The target is a hydrogenase maturation protease from Thermofilaceae, possibly a single domain of the full protein. The site is a largely hydrophobic surface made up of an exposed strand edge, a neighbouring helix and the loops around them.

Target sequence: MVFVGIGNPLSGDDGVGFYVARKLIKKGFGEYVVVAGPNPELHIRKIKEKKPDVLILIDAVDMGLKPGCILVAPVPGSEFKPVPISTHSIPLAILVDMLQVKTYLIGIQVEKIEFGAEMSRSVREAGDTITEIITSMLSDRDVA

Starting binder, a 64-residue minibinder: MTEKERKEQEEILKQFEEAKKKLLEGQPEATVVEDEKGNILAFLMQAGADPERFRELFEKMVEQ

Structure prediction before any mutation:
Amino acid sequence: MVFVGIGNPLSGDDGVGFYVARKLIKKGFGEYVVVAGPNPELHIRKIKEKKPDVLILIDAVDMGLKPGCILVAPVPGSEFKPVPISTHSIPLAILVDMLQVKTYLIGIQVEKIEFGAEMSRSVREAGDTITEIITSMLSDRDVA
Amino acid sequence: MTEKERKEQEEILKQFEEAKKKLLEGQPEATVVEDEKGNILAFLMQAGADPERFRELFEKMVEQ
């Protein structure tokens, strides 16, 4: 299982995936993590080198919910009809086509994407919650 | 895509929109989209929702 942090840390809430990935690395889980930033397609080789059985993308989404709400859903390839989820990164189906790995999205509902802005409190709190959950899952796996 | 598959996808999309409405109305901490067999196809959670509920749903989804 490999986690990929997607988004632009310089654009407010769009940085939440990057934020979570960086925190997981600081907690010592770097072997399970790729910090892809705004261009996840540039990190394909790094992702493949980890030989993931499952890929978990963490990204900002805009699905019209309250900021900090979380969606979890599978990410289909380009030959399948997409679920109506709007992200601010590249089409995630392209990543699935290139990697050919069972892929899920953890999407965090944004409040505001703005260059130079800080991440909103509600989105940061959601990112911290996701970090805690992933830390707990990975810690239990290491003990076993 | 078969006609059965198209109808199943239409029902999933309908459930997804209903799940979004429930969260917007301030209803349950989590809303789950399922197929007819009860497999989890997606889930939505309120901001500040219980981490243990998220983990339960996520692990079940990935393992099915």
């Amino acid at each position: 299982m490999v986690f990929v942090g997607i988004g632009n840390p310089l654009s407010g809430d769009d940085g939440v995936g990057f934020y979570v990935a960086r925190k997981l690395i600081k907690k010592g889980f770097g072997e399970y993590v790729v910090v892809a930033g705004p261009n996840p397609e540039l990190h394909i080789r790094k992702i493949k080198e980890k030989k993931p059985d499952v890929l978990i993308l963490i990204d900002a989404v805009d699905m019209g919910l309250k900021p900090g709400c979380i969606l979890v859903a599978p990410v289909p390839g380009s030959e399948f009809k997409p679920v109506p989820i709007s992200t601010h990164s590249i089409p995630l189906a392209i990543l699935v086509d290139m990697l050919q790995v069972k892929t899920y999205l953890i999407g965090i509902q944004v409040e505001k994407i703005e260059f130079g802005a800080e991440m909103s409190r509600s989105v940061r709190e959601a990112g911290d919650t996701i970090t805690e959950i992933i830390t707990s899952m990975l810690s239990d796996r290491d003990v076993a | 895509m078969t006609e059965k598959e198209r109808k199943e996808q239409e029902e999933i999309l309908k459930q997804f929109e209903e799940a979004k409405k429930k969260l917007l109305e301030g209803q349950p901490e989590a809303t789950v989209v399922e197929d007819e067999k009860g497999n989890i196809l997606a889930f939505l959670m309120q901001a500040g929702a219980d981490p243990e509920r998220f983990r339960e749903l996520f692990e079940k989804m990935v393992e099915q």

Every structure and binding effect described here is computed, and none of these binders has been made or assayed.

At the start, binder Phe43 and Met45 lie on a strand that forms backbone hydrogen bonds with target Val72 and Ile70. The binder's first helix meets the target loops carrying Leu65 and Pro84. Its second helix lies across the target's sheet and the helix carrying Ile133 and Met137. All swaps are in the binder, and each variant is made from, and compared with, the best design so far.

## Variant 1: Ala42Pro, Ala49Ser, Glu59Ile

Together these swaps are predicted to be deleterious. Pro42 touches target Ala73 as alanine did, Ser49 stays clear of the target, and Ile59, like the glutamate, only grazes target Met137. Binder Met61 gains target Pro74. The contacts do not explain the loss. Proline often disturbs a strand, but its effect is not isolated here.

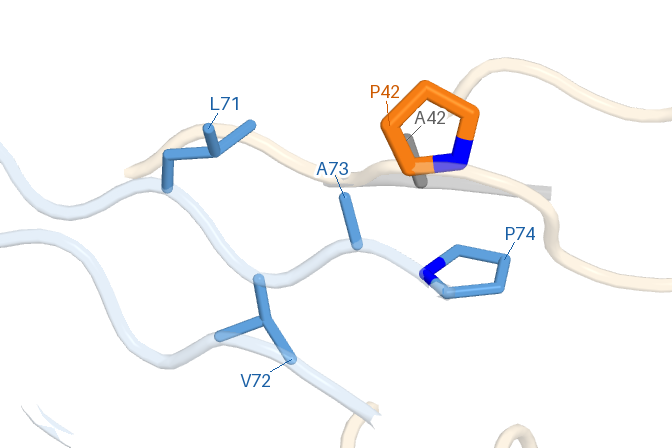
Ala42Pro near target Leu71, Val72, Ala73 and Pro74, with the old side chain gray, the new one orange and target residues blue. In every panel, a dashed line is a polar contact in that particular model; only those that persist from model to model count as bonds in the text.

## Variant 2: Leu23Tyr

The prediction for Leu23Tyr is deleterious. Leucine in the first helix rests against target Leu65, while tyrosine also reaches Lys66 and Cys69, and binder Leu44 picks up Leu65. However, binder Leu13 loses target Pro84 and binder Phe54 loses target Ile106. The larger ring may shift the binder at the expense of packing elsewhere.

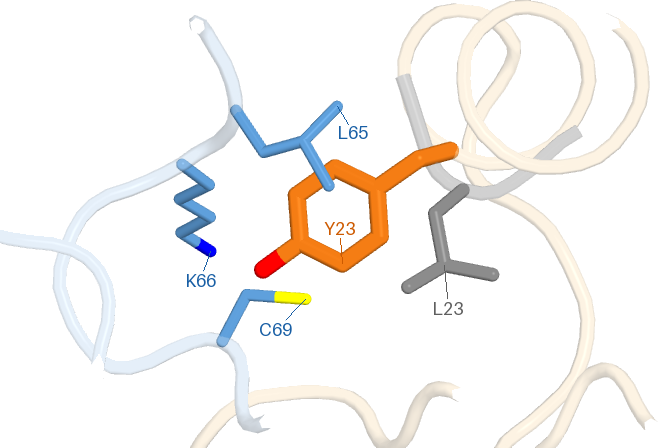
Leu23Tyr beside target Leu65, Lys66 and Cys69.

## Variant 3: Leu44Ala

Shortening this strand residue to alanine is predicted to be deleterious. Leucine spans target Met63 and Leu71, whereas alanine reaches only Leu71. A methyl group probably leaves this hydrophobic patch underfilled.

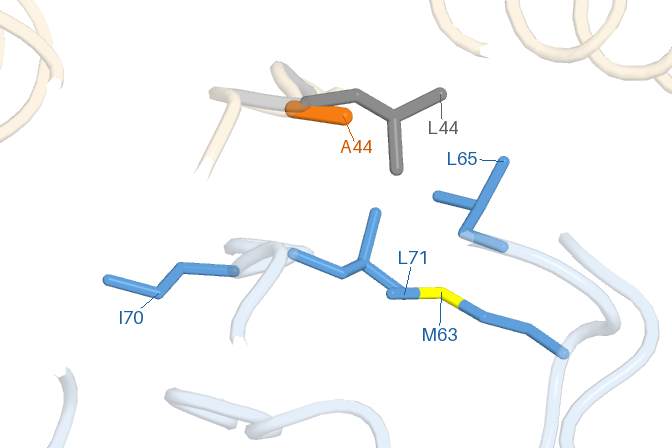
Leu44Ala with target Met63, Leu65, Ile70 and Leu71.

## Variant 4: Ala42Ile

Ala42Ile is predicted to be beneficial, and it becomes the best design so far. Both residues touch target Ala73, so no new partner accounts for the gain. Isoleucine offers more nonpolar surface and its branched side chain favors strand geometry, either of which could help beside the target's strand edge.

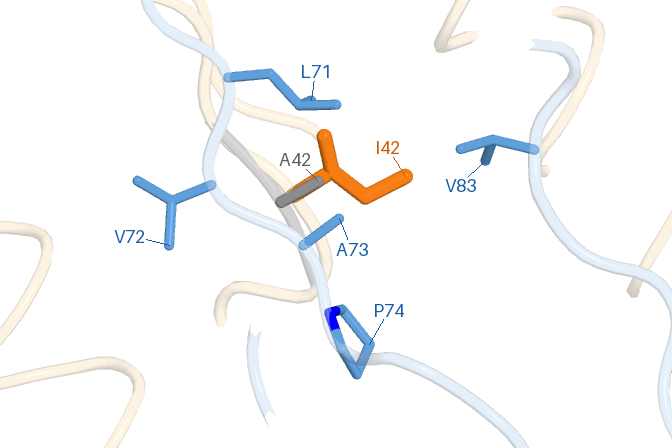
Ala42Ile near target Leu71, Val72, Ala73, Pro74 and Val83.

## Variant 5: Lys14Arg, Met45Arg, Gln46Pro

This set is predicted to be strongly deleterious, and the binder can no longer be placed reliably. Beforehand, Lys14 has no lasting target contact, Gln46 skims target Cys69, and Met45 hydrogen-bonds through its backbone to target Ile70. A charge next to that hydrophobic residue is a plausible cause, though the three effects cannot be separated.

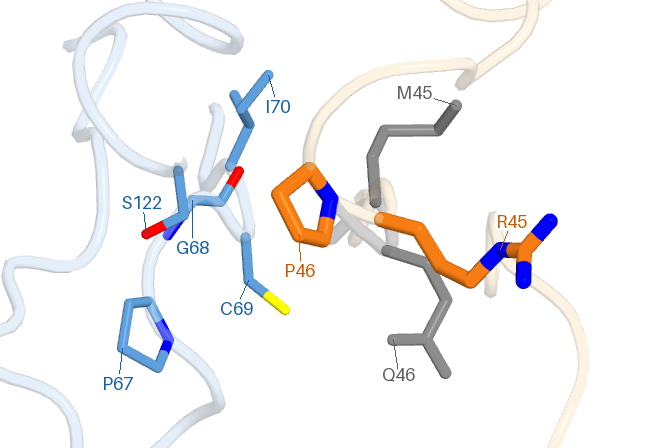
Gln46Pro and Met45Arg, laid onto the earlier design's pose, with target Pro67, Gly68, Cys69, Ile70 and Ser122.

## Variant 6: Lys21Gln, Ala30Ile, Gln46Pro

The predicted effect is beneficial, and all three swaps are carried forward with Ile42 as the best design so far. Positions 21 and 30 stay off the target, and Pro46 brushes target Cys69 as glutamine did. Binder Met45 now nestles against target Ile70, and binder Met61 gains a backbone hydrogen bond to target Tyr104. Binder Ala47 and Pro51 lose target Gly68 and Thr129, respectively.

The gain seems indirect, perhaps a reseating of the binder, and no single swap can claim it. Since Pro46 is tolerated here, suspicion in variant 5 shifts toward the arginines.

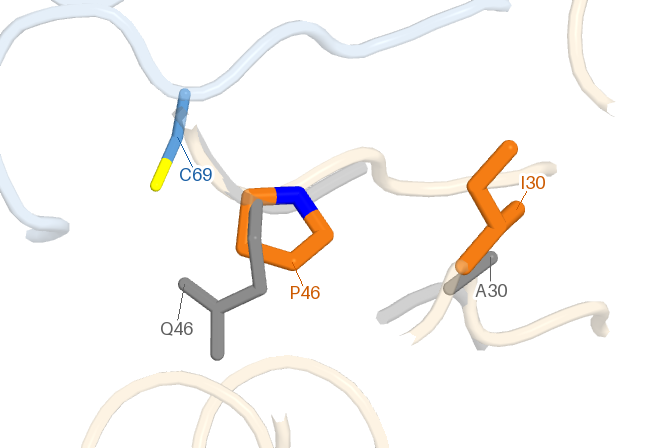
Gln46Pro and Ala30Ile, shown with target Cys69.

## Variant 7: Phe43Tyr, Phe54Trp, Gln64Lys

A strongly deleterious effect is predicted for this trio. Tyr43 keeps the backbone bond and packing with target Val72, and Lys64 keeps a backbone bond to target Lys102. In the second helix, Trp54 retains target Ile70, Val72, Ile130 and Ile133 and adds Ile106, but binder Val62 loses target Val54. The bulkier rings may lift the end of that helix, although the contacts change little for so large a loss.

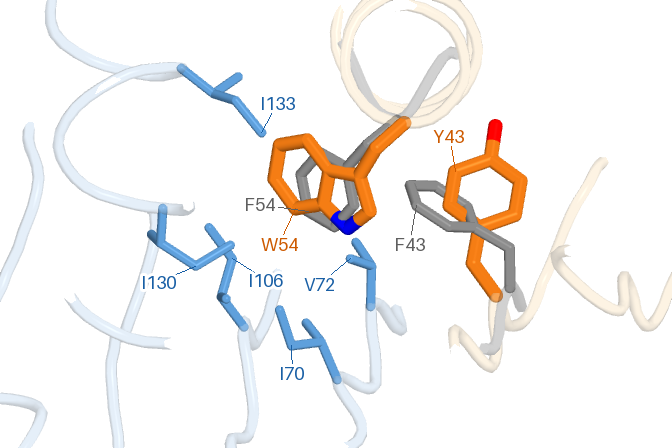
Phe54Trp and Phe43Tyr with target Ile70, Val72, Ile106, Ile130 and Ile133.

## Variant 8: Ile42Met, Phe43Lys, Pro46Trp

These swaps are predicted to be strongly deleterious, leaving no dependable model of the complex. In the best design so far, Ile42 touches target Val83, Phe43 covers and pairs with target Val72, and Pro46 grazes target Cys69. Putting lysine against a hydrophobic valine looks costly, but the other two swaps may contribute.

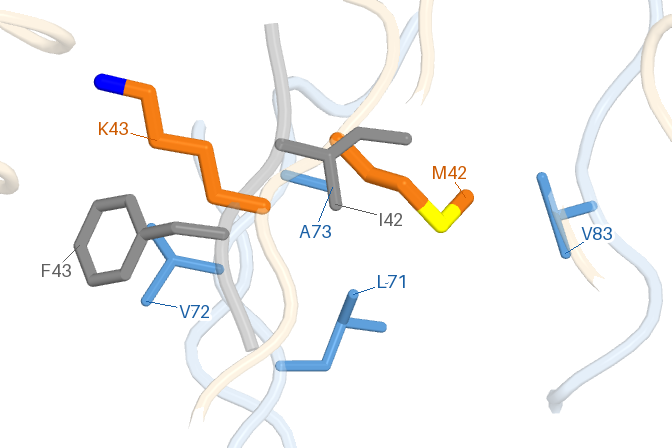
Ile42Met and Phe43Lys with target Leu71, Val72, Ala73 and Val83.

## Variant 9: Leu13Met, Leu41Ile, Met45Lys

The combination is predicted to be strongly deleterious, and the binding position is uncertain. Before the swaps, Leu13 meets target Val83 and Pro84, Leu41 lightly touches target Val72, Ala73 and Pro74, and Met45 pairs with and rests on target Ile70. As in variant 5, position 45 receives a positive charge. This suggests it needs a nonpolar side chain, though neither variant changes it alone.

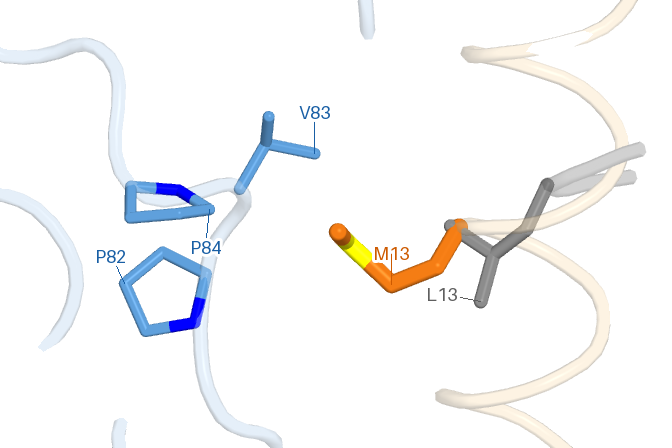
Leu13Met beside target Pro82, Val83 and Pro84.

## Variant 10: Leu23Met, Phe43Tyr, Phe54Trp

Here the predicted outcome is strongly deleterious. Met23 keeps target Leu65, Tyr43 keeps its hold on target Val72, and Trp54 trades target Ile130 for Ile106. Binder Ala47 and Met61 gain target Gly68 and Ala73, respectively. Tyr43 and Trp54 also appear in variant 7, so one or both probably fit poorly, perhaps through added bulk or a polar group in nonpolar surroundings.

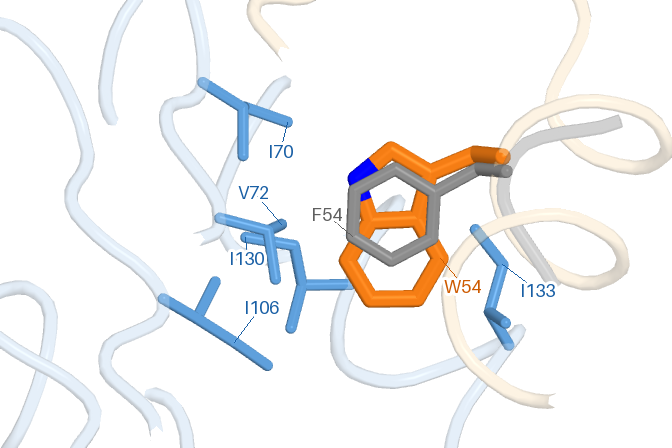
Phe54Trp among target Ile70, Val72, Ile106, Ile130 and Ile133.

## Variant 11: Val62Tyr

On its own, Val62Tyr is predicted to be strongly deleterious. Valine, at the end of the second helix, sits against target Val54 and Tyr104. Tyrosine leaves both for target Met1 and Met137, while binder Glu59 loses Met137 and binder Pro51 regains target Thr129. The ring is probably too large for the recess that valine fills.

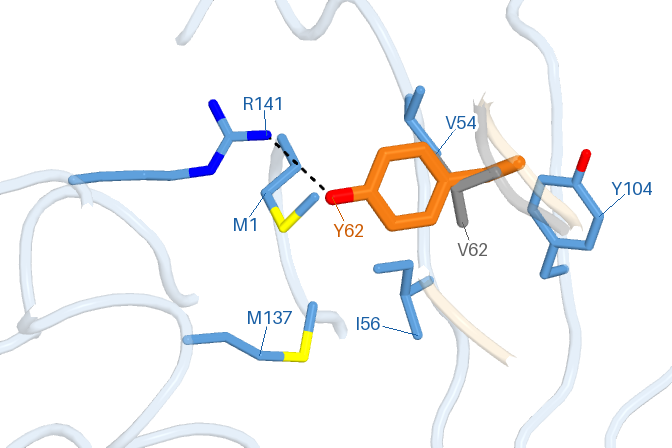
Val62Tyr with target Met1, Val54, Ile56, Tyr104, Met137 and Arg141.

## Variant 12: Arg55Ile

This swap is predicted to be neutral, and Arg55 stays. Arginine lies along the target helix, touching Ile133 and Met137, hydrogen-bonding to Ser136 and forming a salt bridge with Asp140. Isoleucine keeps only Ile133 and Met137. Binder Phe54 also loses target Ile70, and binder Glu59 loses Met137. The polar links appear dispensable, perhaps because water competes for them or because isoleucine's nonpolar contact compensates.

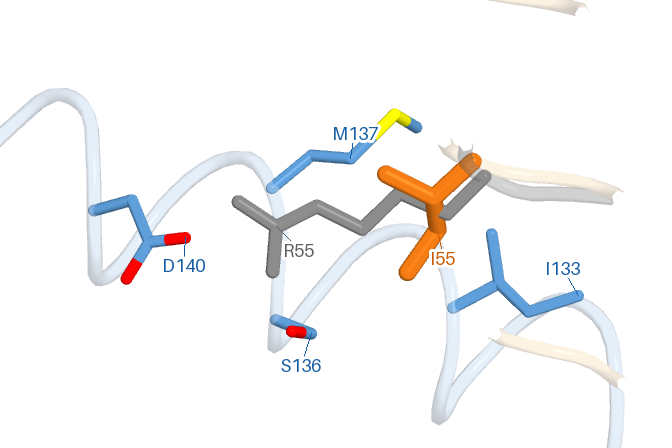
Arg55Ile against target Ile133, Ser136, Met137 and Asp140.

## Variant 13: Leu44Tyr

Tyrosine at position 44 is predicted to be strongly deleterious. It keeps leucine's partners, target Met63 and Leu71, and adds Leu65, so lost contacts are not the explanation. Taken with Leu44Ala, this suggests a space suited to a medium aliphatic side chain, where a rigid ring and its hydroxyl fit badly.

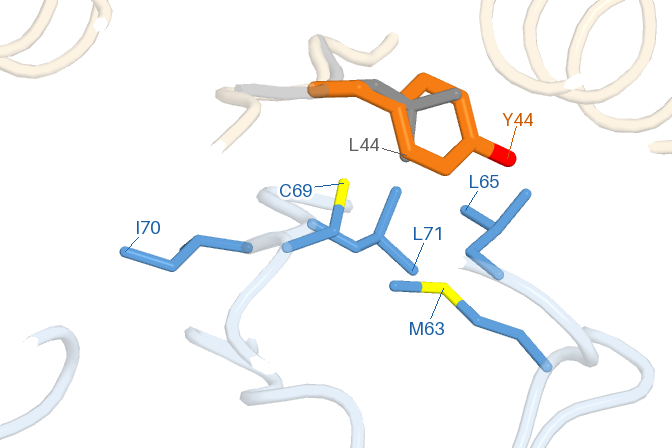
Leu44Tyr with target Met63, Leu65, Cys69, Ile70 and Leu71.

## Variant 14: Met61Lys

The prediction for this second-helix swap is strongly deleterious. Methionine touches target Val72 and Tyr104 and makes a backbone hydrogen bond to the latter. Lysine keeps only the packing against Tyr104, while binder Val62 gains target Met1. The side chains are similar in length, so the likely cost is bringing a charge to a hydrophobic surface.

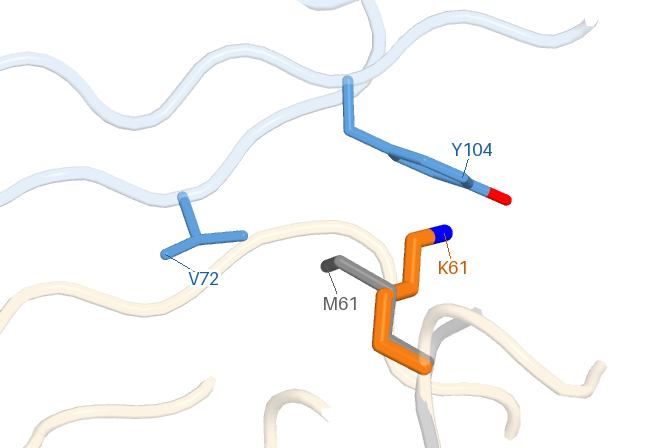
Met61Lys beside target Val72 and Tyr104.

## Variant 15: Phe58Tyr

Adding one hydroxyl is predicted to be strongly deleterious, and no trustworthy binding arrangement emerges. Phe58 projects from the second helix into a pocket of target Ile56, Val72, Ile106 and Met137. These side chains offer a hydroxyl no good hydrogen-bond partner and probably little room.

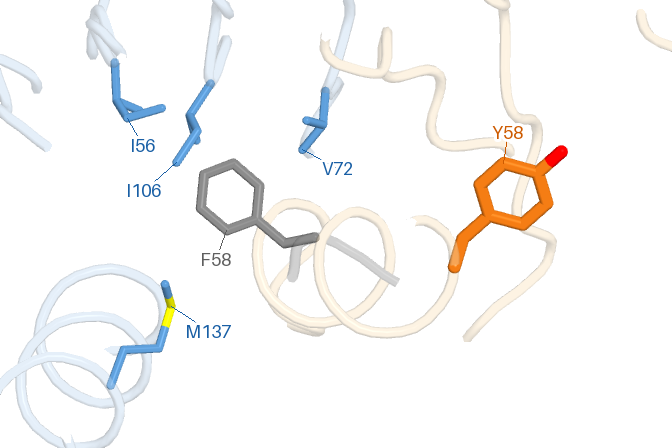
Phe58Tyr, laid onto the earlier design's pose, among target Ile56, Val72, Ile106 and Met137.

## Variant 16: Leu13Met

Taken alone, Leu13Met is predicted to be neutral, and leucine is retained. Methionine keeps target Pro84 but gives up Val83, so this loop seems to accept either nonpolar residue. The loss in variant 9 therefore more likely comes from Met45Lys or Leu41Ile.

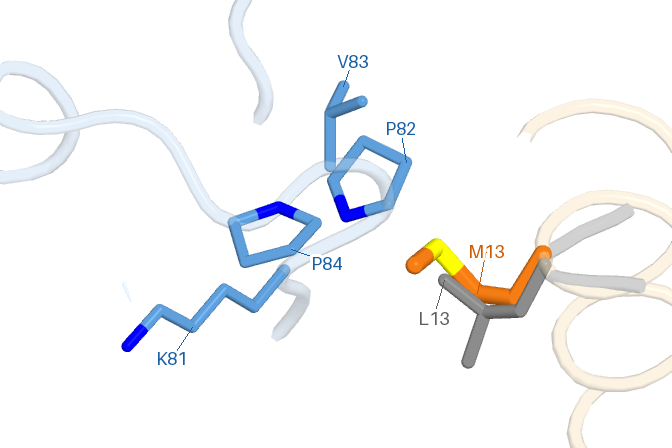
Leu13Met near target Lys81, Pro82, Val83 and Pro84.

## Variant 17: Leu24Phe, Leu44Val, Phe58Met

Although all three stay nonpolar, the set is predicted to be strongly deleterious. Phe24 keeps target Leu65 and adds Gly64. Val44 forms a backbone bond with target Ile70 but loses Met63 and Leu71, and binder Met45 no longer packs against Ile70. Met58 keeps target Val72, Ile106 and Met137 but misses Ile56. Underfilling at positions 44 and 58 could explain the result, though the blame cannot be divided.

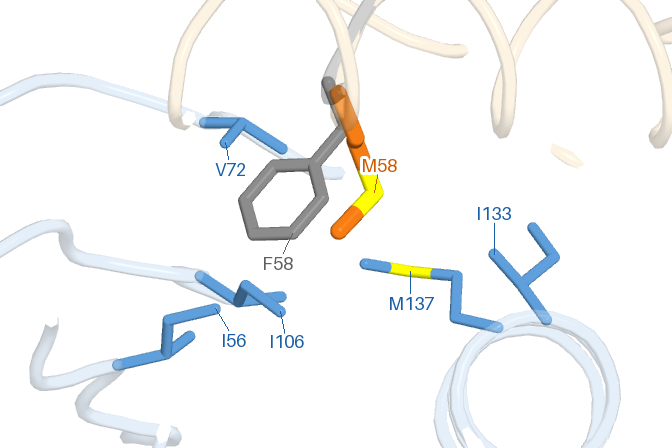
Phe58Met with target Ile56, Val72, Ile106, Ile133 and Met137.

## Variant 18: Lys20Met, Ala47Arg, Phe54Leu

These swaps are predicted to be strongly deleterious, and the binder docks differently. Lys20 touches target Leu65 and hydrogen-bonds to the backbone of target Met63, whereas Met20 lands on target Ile133. Leu54 leaves the patch around target Ile70 and Ile133 and merely skims Leu65. Position 47 has no lasting contact either way. Removing the ring, the lysine's hydrogen bond or both may destabilize the original arrangement.

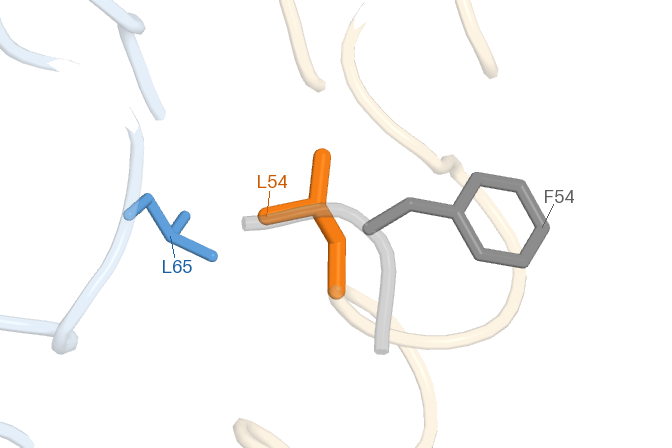
Phe54Leu, with the old binder laid onto the new pose, near target Leu65.

## The best design and what the target wants

The best design overall is variant 6, which carries Lys21Gln, Ala30Ile, Ala42Ile and Gln46Pro. Its interface is modelled with confidence, and it is predicted to bind far better than the start.

Final sequence: MTEKERKEQEEILKQFEEAKQKLLEGQPEITVVEDEKGNILIFLMPAGADPERFRELFEKMVEQ

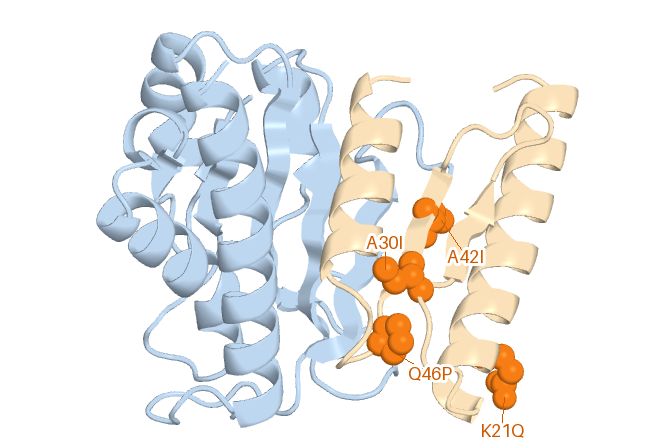
The whole final complex, with the target pale blue, the binder pale orange and side chains that differ from the start as orange spheres.

The predictions favor a binder strand that pairs with target Ile70 and Val72 and carries nonpolar side chains. Isoleucine beats alanine at position 42, and leucine beats both alanine and tyrosine at 44, against target Met63 and Leu71. Phe43 and Met45 look worth keeping, though they are only changed in combination.

On the binder's second helix, the predictions favor Phe58 in the pocket around target Ile56 and Ile106, an uncharged Met61 over target Val72 and Tyr104, and a compact Val62 against target Val54. Combined swaps also support keeping Phe54 between the target's sheet and helix. On the first helix, leucine is preferred to tyrosine at 23, beside target Leu65. There is more freedom at 13, which accepts methionine, and at 55, where isoleucine can replace the salt bridge to target Asp140.

The things to avoid, by these predictions, are charges or hydroxyls on the hydrophobic face, large rings where smaller aliphatic residues already fit, and side chains too short to fill their space. Reaching additional target residues is not enough, since several variants do so and are still predicted to bind worse.